# A minibinder against a PucR helix-turn-helix protein

The target, a PucR C-terminal helix-turn-helix domain-containing protein from Streptomyces: MPHTTPPIPGEGSAPATLERLLAAVPADVRAVFSARTLRPLLPEHDRTGTLLHTLETFLHHDASWSRTAAALHLHVNTVRYRIHRIEHLTGRDLTRLSHRLDLRAALLCRAGAGEGAA

The starting binder, 67 residues long: MSARERRLRRLERILEAGLEYFPNEGLLRGFARIVFAFYEASKDPAAREYLYRAYRRVEEKIRILAQ

Co-folded model of the target and the binder:
């Protein structure tokens, strides 16, 4: 008899609800929020975009250092170093769900701004 | 209905959805941070007043869940 393990409610379902909430916020408010939150990772402060790309990959892989390292073709120690730099520069602790949610929201606001050239 | 009123009603629906959907303390704390950041980013006085009150309501729910 096959057993389907029910998904754990929580972090996995939060991004869809967050996207819906963010879509209802005025574009200028989203842009300010995104820019302030991600400022030290943006090209004017990180020319290569390396930390921003690392953050995006890390959050995509549910804060897994090993999956992030594999996806970026890096040693896990390099990922750890970059995550610690991101934490220092943004003032966030990426072991905390509330801080990860806040950064996810900023990334979603930035991506939506790039798509809506209006 | 005015453009301001439409924005405020949309924000109200966002708040209600967030308060009902985020029963986990960690998610509510993340939502509170986002709502407060939107308050800081808004220039419209009516929206700022509403967002601040919304922030206070989210903080109260967090307090209740933390017992």
């Amino acid at each position: 008899m096959p057993h389907t393990t029910p998904p754990i409610p929580g972090e996995g379902s939060a991004p869809a609800t967050l996207e819906r909430l963010l879509a209802a916020v005025p574009a200028d408010v989203r842009a300010v929020f995104s820019a302030r939150t991600l400022r030290p990772l943006l090209p004017e402060h990180d020319r290569t975009g390396t930390l921003l790309h690392t953050l995006e990959t890390f959050l995509h892989h549910d804060a897994s250092w090993s999956r992030t390292a594999a996806a970026l073709h890096l040693h896990v120690n390099t990922v750890r170093y970059r995550i610690h730099r991101i934490e220092h520069l943004t003032g966030r602790d990426l072991t905390r769900l509330s801080h990860r949610l806040d950064l996810r929201a900023a990334l979603l606001c930035r991506a939506g701004a790039g798509e809506g050239a209006a | 209905m005015s453009a301001r009123e439409r924005r405020l009603r949309r924000l109200e629906r966002i708040l209600e959805a967030g308060l009902e959907y985020f029963p986990n303390e960690g998610l509510l704390r993340g939502f509170a941070r986002i709502v407060f950041a939107f308050y800081e980013a808004s220039k419209d006085p009516a929206a700022r007043e509403y967002l601040y009150r919304a922030y206070r309501r989210v903080e109260e729910k967090i307090r209740i869940l933390a017992q």

## The site

The target offers a hydrophobic surface that includes L21, L22, V25, V29, F33, L101 and A105, bordered by polar residues such as R36, S98 and D102. The binder meets it with helix 1, helix 2 and the loop between them. All structures and binding outcomes here are computational estimates, and none has been measured.

Each step mutates the best design so far, called the reference, and is compared with it.

## Helix 2 and the end of helix 1

Problem, step 1. Would Y21K together with A37V be likely to compromise the binder's hold on the target?

Solution. Yes, the hold is predicted to weaken. In the reference, binder Y21, at the end of helix 1, rests on target T17, and binder A37, in helix 2, lies against target F33. The variant cannot be placed with confidence. Lysine gives up an aromatic ring and valine may crowd F33, but either could be responsible.

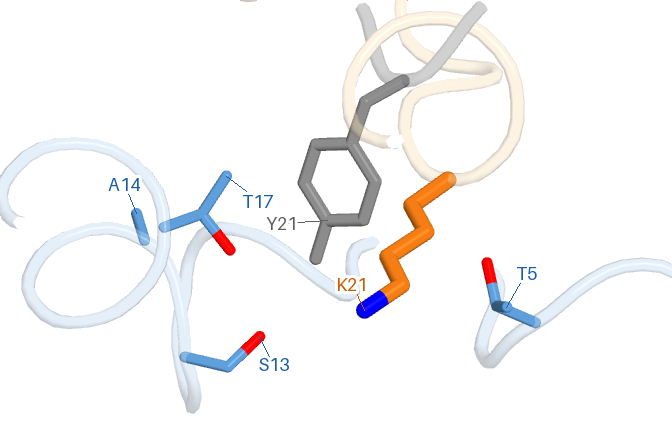
Y21K near target A14 and T17, with the old side chain in gray, the new one in orange and target residues in blue. Each close-up shows one of several predicted models, with close polar atoms joined by dashes; the text goes by what most predictions agree on, which may be fewer bonds.

Problem, step 2. Do I34L and E40D, both in helix 2, improve or worsen binding?

Solution. Neither; the pair looks neutral in the prediction. Binder I34 packs against target L101, D102 and A105, whereas leucine keeps A105 and turns to F33. Binder E40 only grazes target R36, while aspartate forms a salt bridge and a backbone hydrogen bond with it. Leucine plausibly serves because it preserves hydrophobic bulk. Neither mutation is kept.

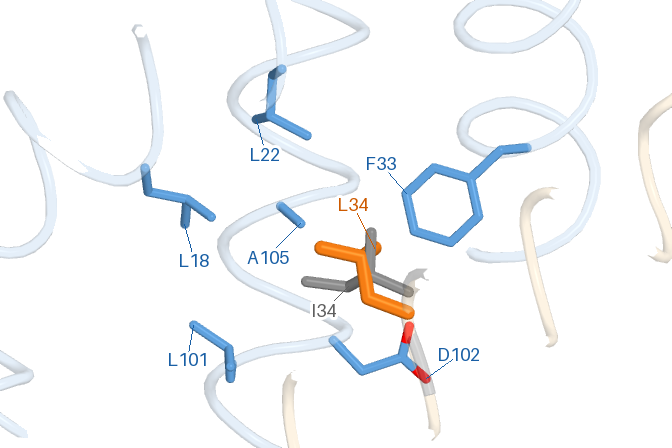
I34L among target F33, L101, D102 and A105.

Problem, step 3. Suppose we swap in F31R and I34V in helix 2. Would that be an upgrade?

Solution. No, a predicted downgrade, with no reliable pose. Binder F31 lightly touches target L21 and L101, so arginine would bring a charge beside two leucines. Valine at 34 offers less bulk to target L101 and A105. Both are plausible costs, and this step cannot separate them.

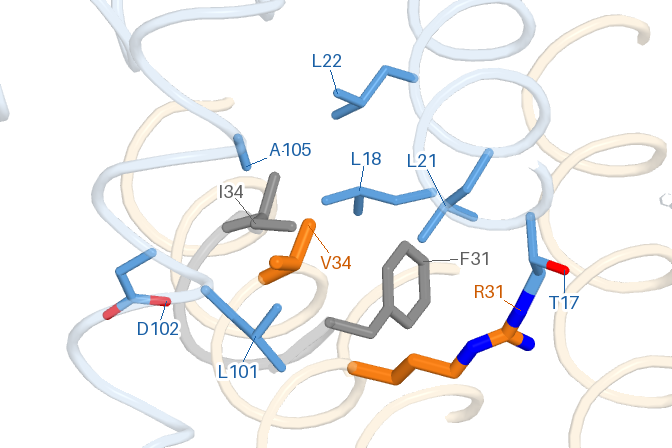
I34V and F31R with target L21, L22, L101 and A105.

Problem, step 4. How would you categorise R29N with R33V: affinity-enhancing, reducing or neutral?

Solution. Affinity-reducing, by computation. In helix 2, binder R29 just brushes target S98. Binder R33 lies along target S98 and H99 and forms a salt bridge with D102, despite the like charge of target R92 nearby. Valine cannot make that bridge, a possible cost, but both arginines change together and the variant's placement is uncertain.

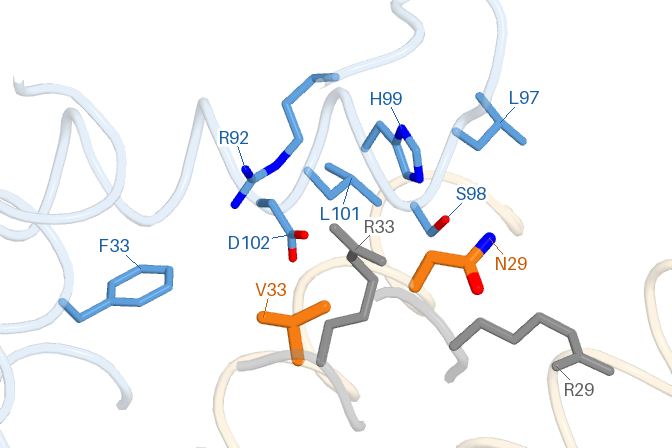
R33V and R29N near target R92, S98, H99 and D102.

## Along both helices

Problem, step 5. Does the L15F variant bind less well than the reference?

Solution. No, it is predicted to bind better. Binder L15, in helix 1, has no lasting contact with the target, and phenylalanine just reaches target L21. The larger ring may extend the hydrophobic face or steady the binder's own helices, though so light a touch hardly explains the gain. L15F joins the reference.

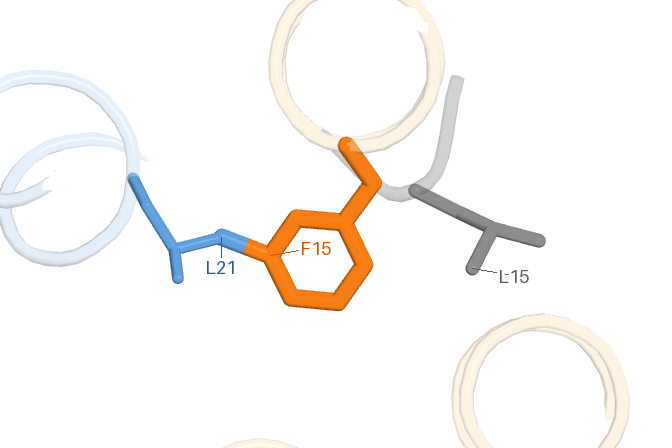
L15F beside target L21.

Problem, step 6. Is I34Q likely to loosen the binder's grip?

Solution. Yes, the predicted loss is large. Binder I34 fits against target L101, D102 and A105, and with glutamine no dependable pose emerges. A polar amide is probably costly to bury against leucine and alanine. That reading fits the tolerance of leucine in step 2 and suggests that this position needs a hydrophobic side chain.

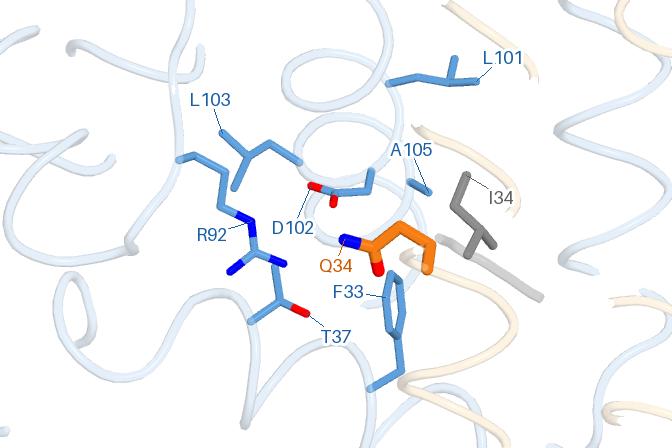
I34Q, laid onto the earlier design's pose, among target F33, L101, D102 and A105.

Problem, step 7. Can you tell whether R33Q helps or harms binding?

Solution. It harms predicted binding. Binder R33 packs along target S98, H99 and D102 and pairs with the charge of D102. Glutamine is polar but shorter and neutral, and the variant has no trustworthy pose. With R33 now changed alone, we can infer that its reach and salt bridge outweigh any repulsion from target R92.

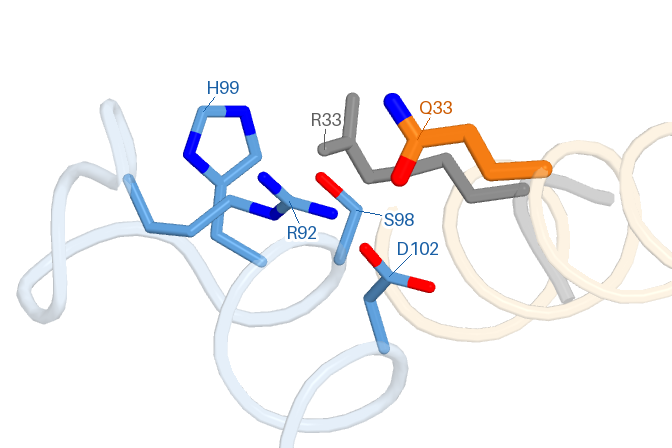
R33Q near target R92, S98, H99 and D102.

Problem, step 8. Suppose E40D goes in by itself. Is that an upgrade?

Solution. No, more of a wash in the model. Aspartate again turns the glancing contact of binder E40 with target R36 into a salt bridge. Such a pair at the rim may gain little, since water already satisfies both charges. The reference keeps E40.

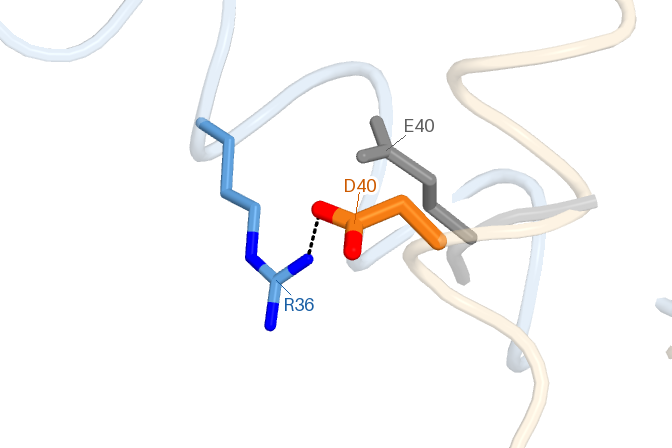
E40D beside target R36.

Problem, step 9. Where does R29Y belong: affinity-enhancing, reducing or neutral?

Solution. It is expected to reduce affinity. Binder R29 makes only faint contact with target S98, yet the tyrosine variant cannot be positioned reliably. The contacts do not explain this result, which warns that a residue with little direct contact is not always free to change.

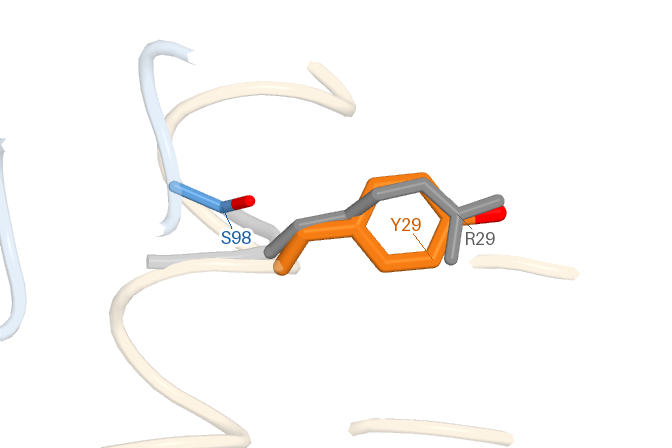
R29Y beside target S98.

Problem, step 10. Does a variant carrying G26F and F38L bind less well than the reference?

Solution. Yes, far less well by prediction, and its pose is uncertain. At the start of helix 2, binder G26 skims target L97 and S98. Further along, binder F38 nestles among target L22, V25, V29, F33 and C109. Leucine may underfill that pocket, or a ring at 26 may not fit; the loss cannot be assigned to one alone.

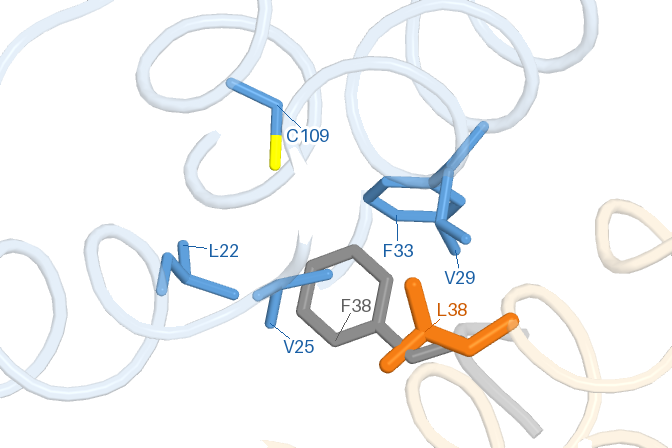
F38L among target L22, V25, V29, F33 and C109.

Problem, step 11. Would I14M with G26E be likely to compromise the hold?

Solution. Unlikely; the computed hold tightens greatly. In helix 1, binder I14 lies against target R20 and L21, while the more flexible methionine spans L21 and V25. Where glycine offered almost nothing, binder E26 rests on target L97 and hydrogen bonds to S98, including its backbone. A carboxylate suits such hydrogen bond donors.

Elsewhere, binder R10 gains a hydrogen bond to the backbone of target V25, and binder L11 settles on target P26. The two mutations share the credit, and both enter the reference.

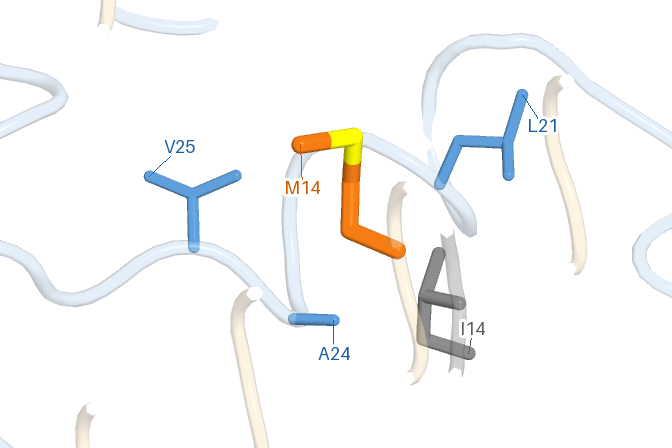
I14M near target L21, A24 and V25, with the old binder laid onto the new pose.

## The contacts around target A24 and F33

Problem, step 12. Does R10K, in helix 1, improve binding or worsen it?

Solution. The prediction is that it worsens it. Binder R10 hydrogen bonds to the backbone of target A23, A24 and V25, while lysine retains only the packing on A24. Binder E26 gains packing on target S98, and binder A41 loses it on target F33. Since the charge is unchanged, the likely difference is arginine's broad guanidinium group, which can serve several backbone carbonyls at once.

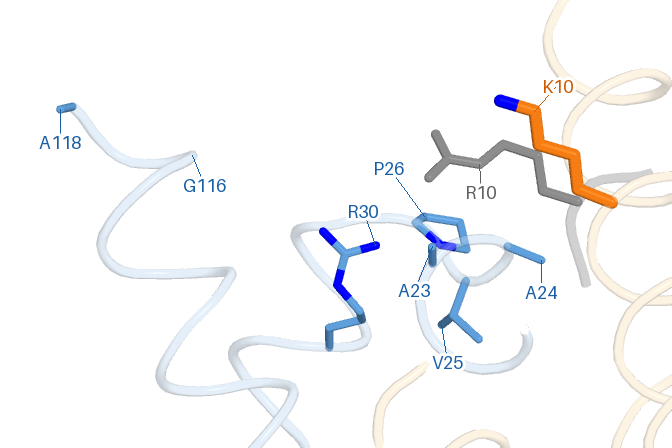
R10K with target A23, A24, V25 and R30.

Problem, step 13. Suppose someone swaps in A37G. Would binding get an upgrade?

Solution. Yes, a predicted upgrade. Binder A37 presses on target F33, and glycine hardly touches it. Meanwhile binder E26 gains a salt bridge with target R96 and packing on S98, although binder R29 also nears the like charge of R96 and binder E40 loses a backbone hydrogen bond to target R36.

Glycine usually destabilises a helix, but removing the methyl group may let this one seat better. That would fit the loss with valine in step 1, though Y21K clouds the comparison. A37G is carried forward.

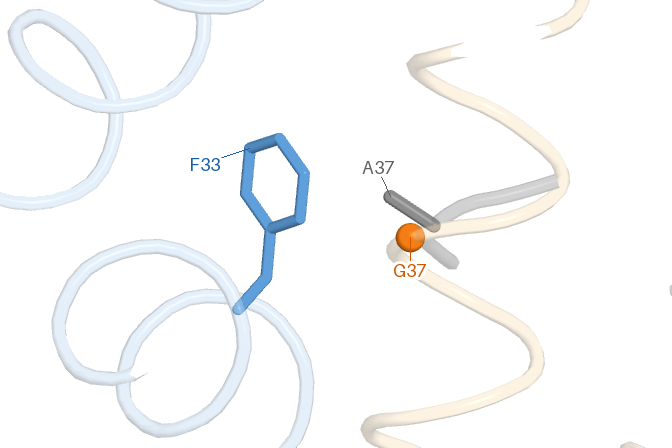
A37G beside target F33.

Problem, step 14. Categorise F22L, in the loop after helix 1: enhancing, reducing or neutral?

Solution. Strongly affinity-reducing in the model. Binder F22 now packs against target L101, whereas leucine keeps no stable contact. Helix 1 also loses the salt bridge from binder R7 to target D28, the hydrogen bond from R10 to target A23, and the packing of L11 on target P26. The ring may therefore help position the whole helix.

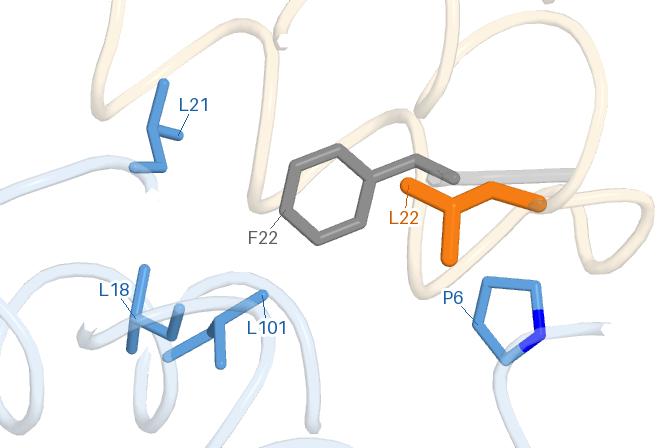
F22L near target L18, L21 and L101.

Problem, step 15. With G37 in place, does the R10K variant bind less well than the reference?

Solution. Yes, predicted binding again falls. Here binder R10 hydrogen bonds to the backbone of target A23, A24, V25 and A118 and rests on A24 and P26. Lysine keeps only the A24 contact. The repeat supports the idea that arginine's shape matters, even with positive target R30 close by.

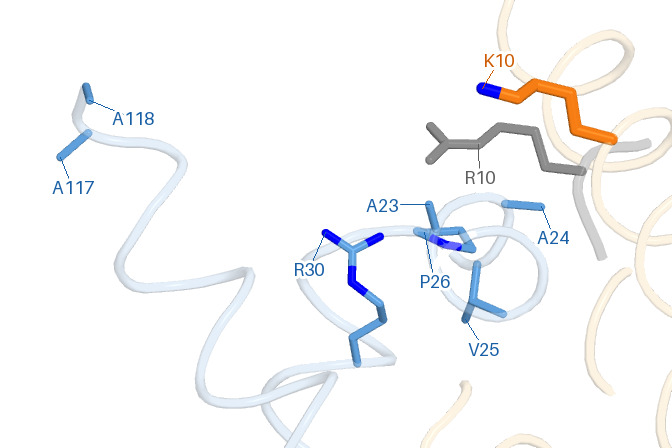
R10K with target A23, A24, V25, P26 and A118.

## Helix 3 and the loop regions

Problem, step 16. Would I62V be likely to weaken the hold?

Solution. Unlikely; the modelled hold stays about the same. Binder position 62 is in helix 3, and neither isoleucine nor valine engages the target steadily. A conservative change away from the interface presumably has little to act on. I62 stays.

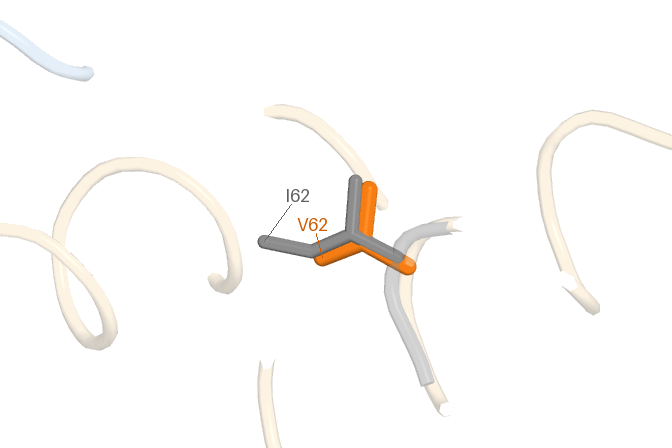
I62V, with no target residue close enough to be drawn.

Problem, step 17. Can you tell whether S42A improves or worsens binding?

Solution. Neither; it is computed to be roughly neutral. In the loop after helix 2, serine and alanine alike only graze target V29. Binder A17 and Y21 gain packing on target L21 and L18 respectively, and E40 regains its hydrogen bond to target R36. Binder E26, however, loses its bridge to target R96 and its packing on S98. These shifts may cancel, and S42 stays.

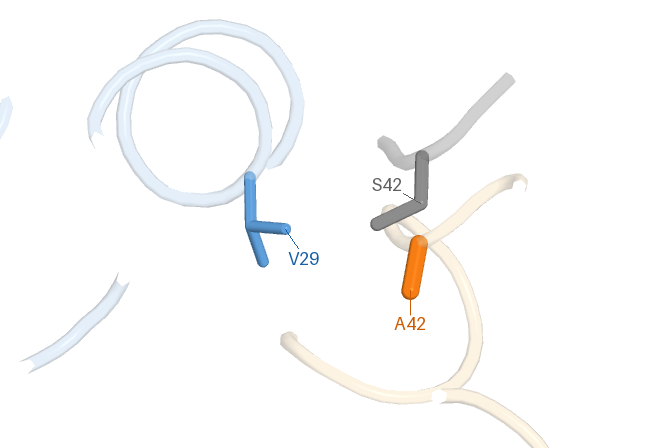
S42A beside target V29.

Problem, step 18. Suppose we introduce Y21E and F22L together. Is that an upgrade?

Solution. No, a large predicted downgrade. Binder Y21 lies on target P9 and T17, while glutamate merely brushes S13. Binder position 22 trades target L101 for A14. The pose shifts: binder L11, F15 and L27 find new packing, but R7 loses target D28 and R10 loses its hydrogen bonds to target A23 and A24. F22L was very costly alone, so it could account for the loss.

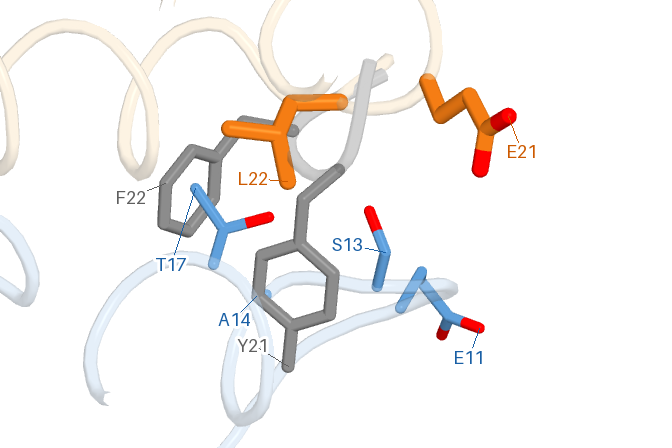
F22L and Y21E near target S13, A14 and T17, with the old binder laid onto the new pose.

Problem, step 19. How would you categorise Y21E paired with L27E?

Solution. Affinity-neutral, according to the prediction. Binder E21 still rests on target T17 but gives up P9. In helix 2, binder L27 packs against target P9 and L97, whereas glutamate only skirts G10, L97 and L101. Both positions may be exposed enough to accept a charge, which points further to F22L as the cause in step 18. Neither mutation is kept.

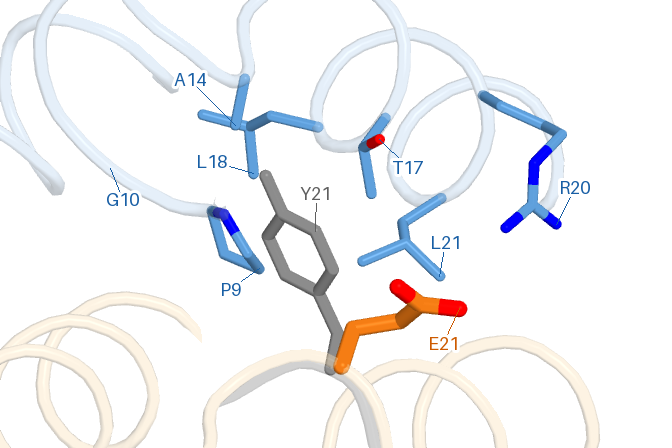
Y21E near target P9, G10 and T17.

## What this target wants

The best design is the reference from step 13, carrying I14M, L15F, G26E and A37G. It is predicted to bind far better than the starting binder, and its interface is modelled with confidence.

Its sequence: MSARERRLRRLERMFEAGLEYFPNEELLRGFARIVFGFYEASKDPAAREYLYRAYRRVEEKIRILAQ

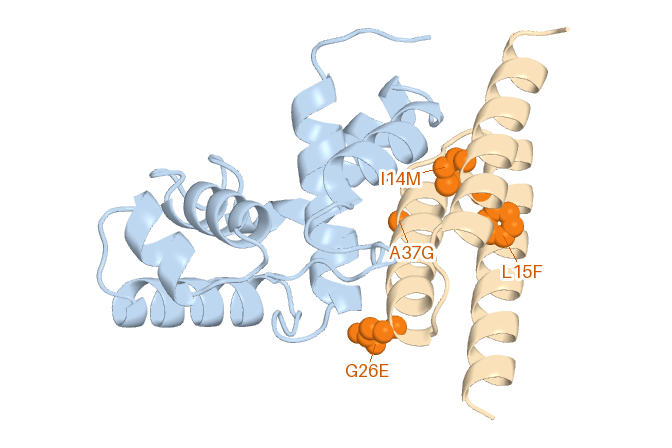
The whole final complex, with the target in pale blue, the binder in pale orange and side chains that differ from the start as orange spheres.

The predictions favor a hydrophobic centre: an aromatic ring at binder 22 against target L101, isoleucine or leucine at 34 over target A105, and phenylalanine at 15 near target L21. Binder F38 fills the pocket around target V29 and F33, though it is never changed alone. At binder 37, glycine is preferred to alanine opposite target F33.

Around this centre they favor specific polar partners: binder R10 for the target backbone from A23 to V25, and R33 for target D102. Binder E26, facing target R96 and S98, and M14, on target L21 and V25, are favored as a pair. R29 is worth keeping, for reasons that remain unclear.

The changes to avoid, on these predictions, are a polar residue at binder 34, leucine at 22, lysine at 10, glutamine at 33 and tyrosine at 29. The conservative swaps at 40, 42 and 62, and glutamates together at 21 and 27, are expected to make little difference.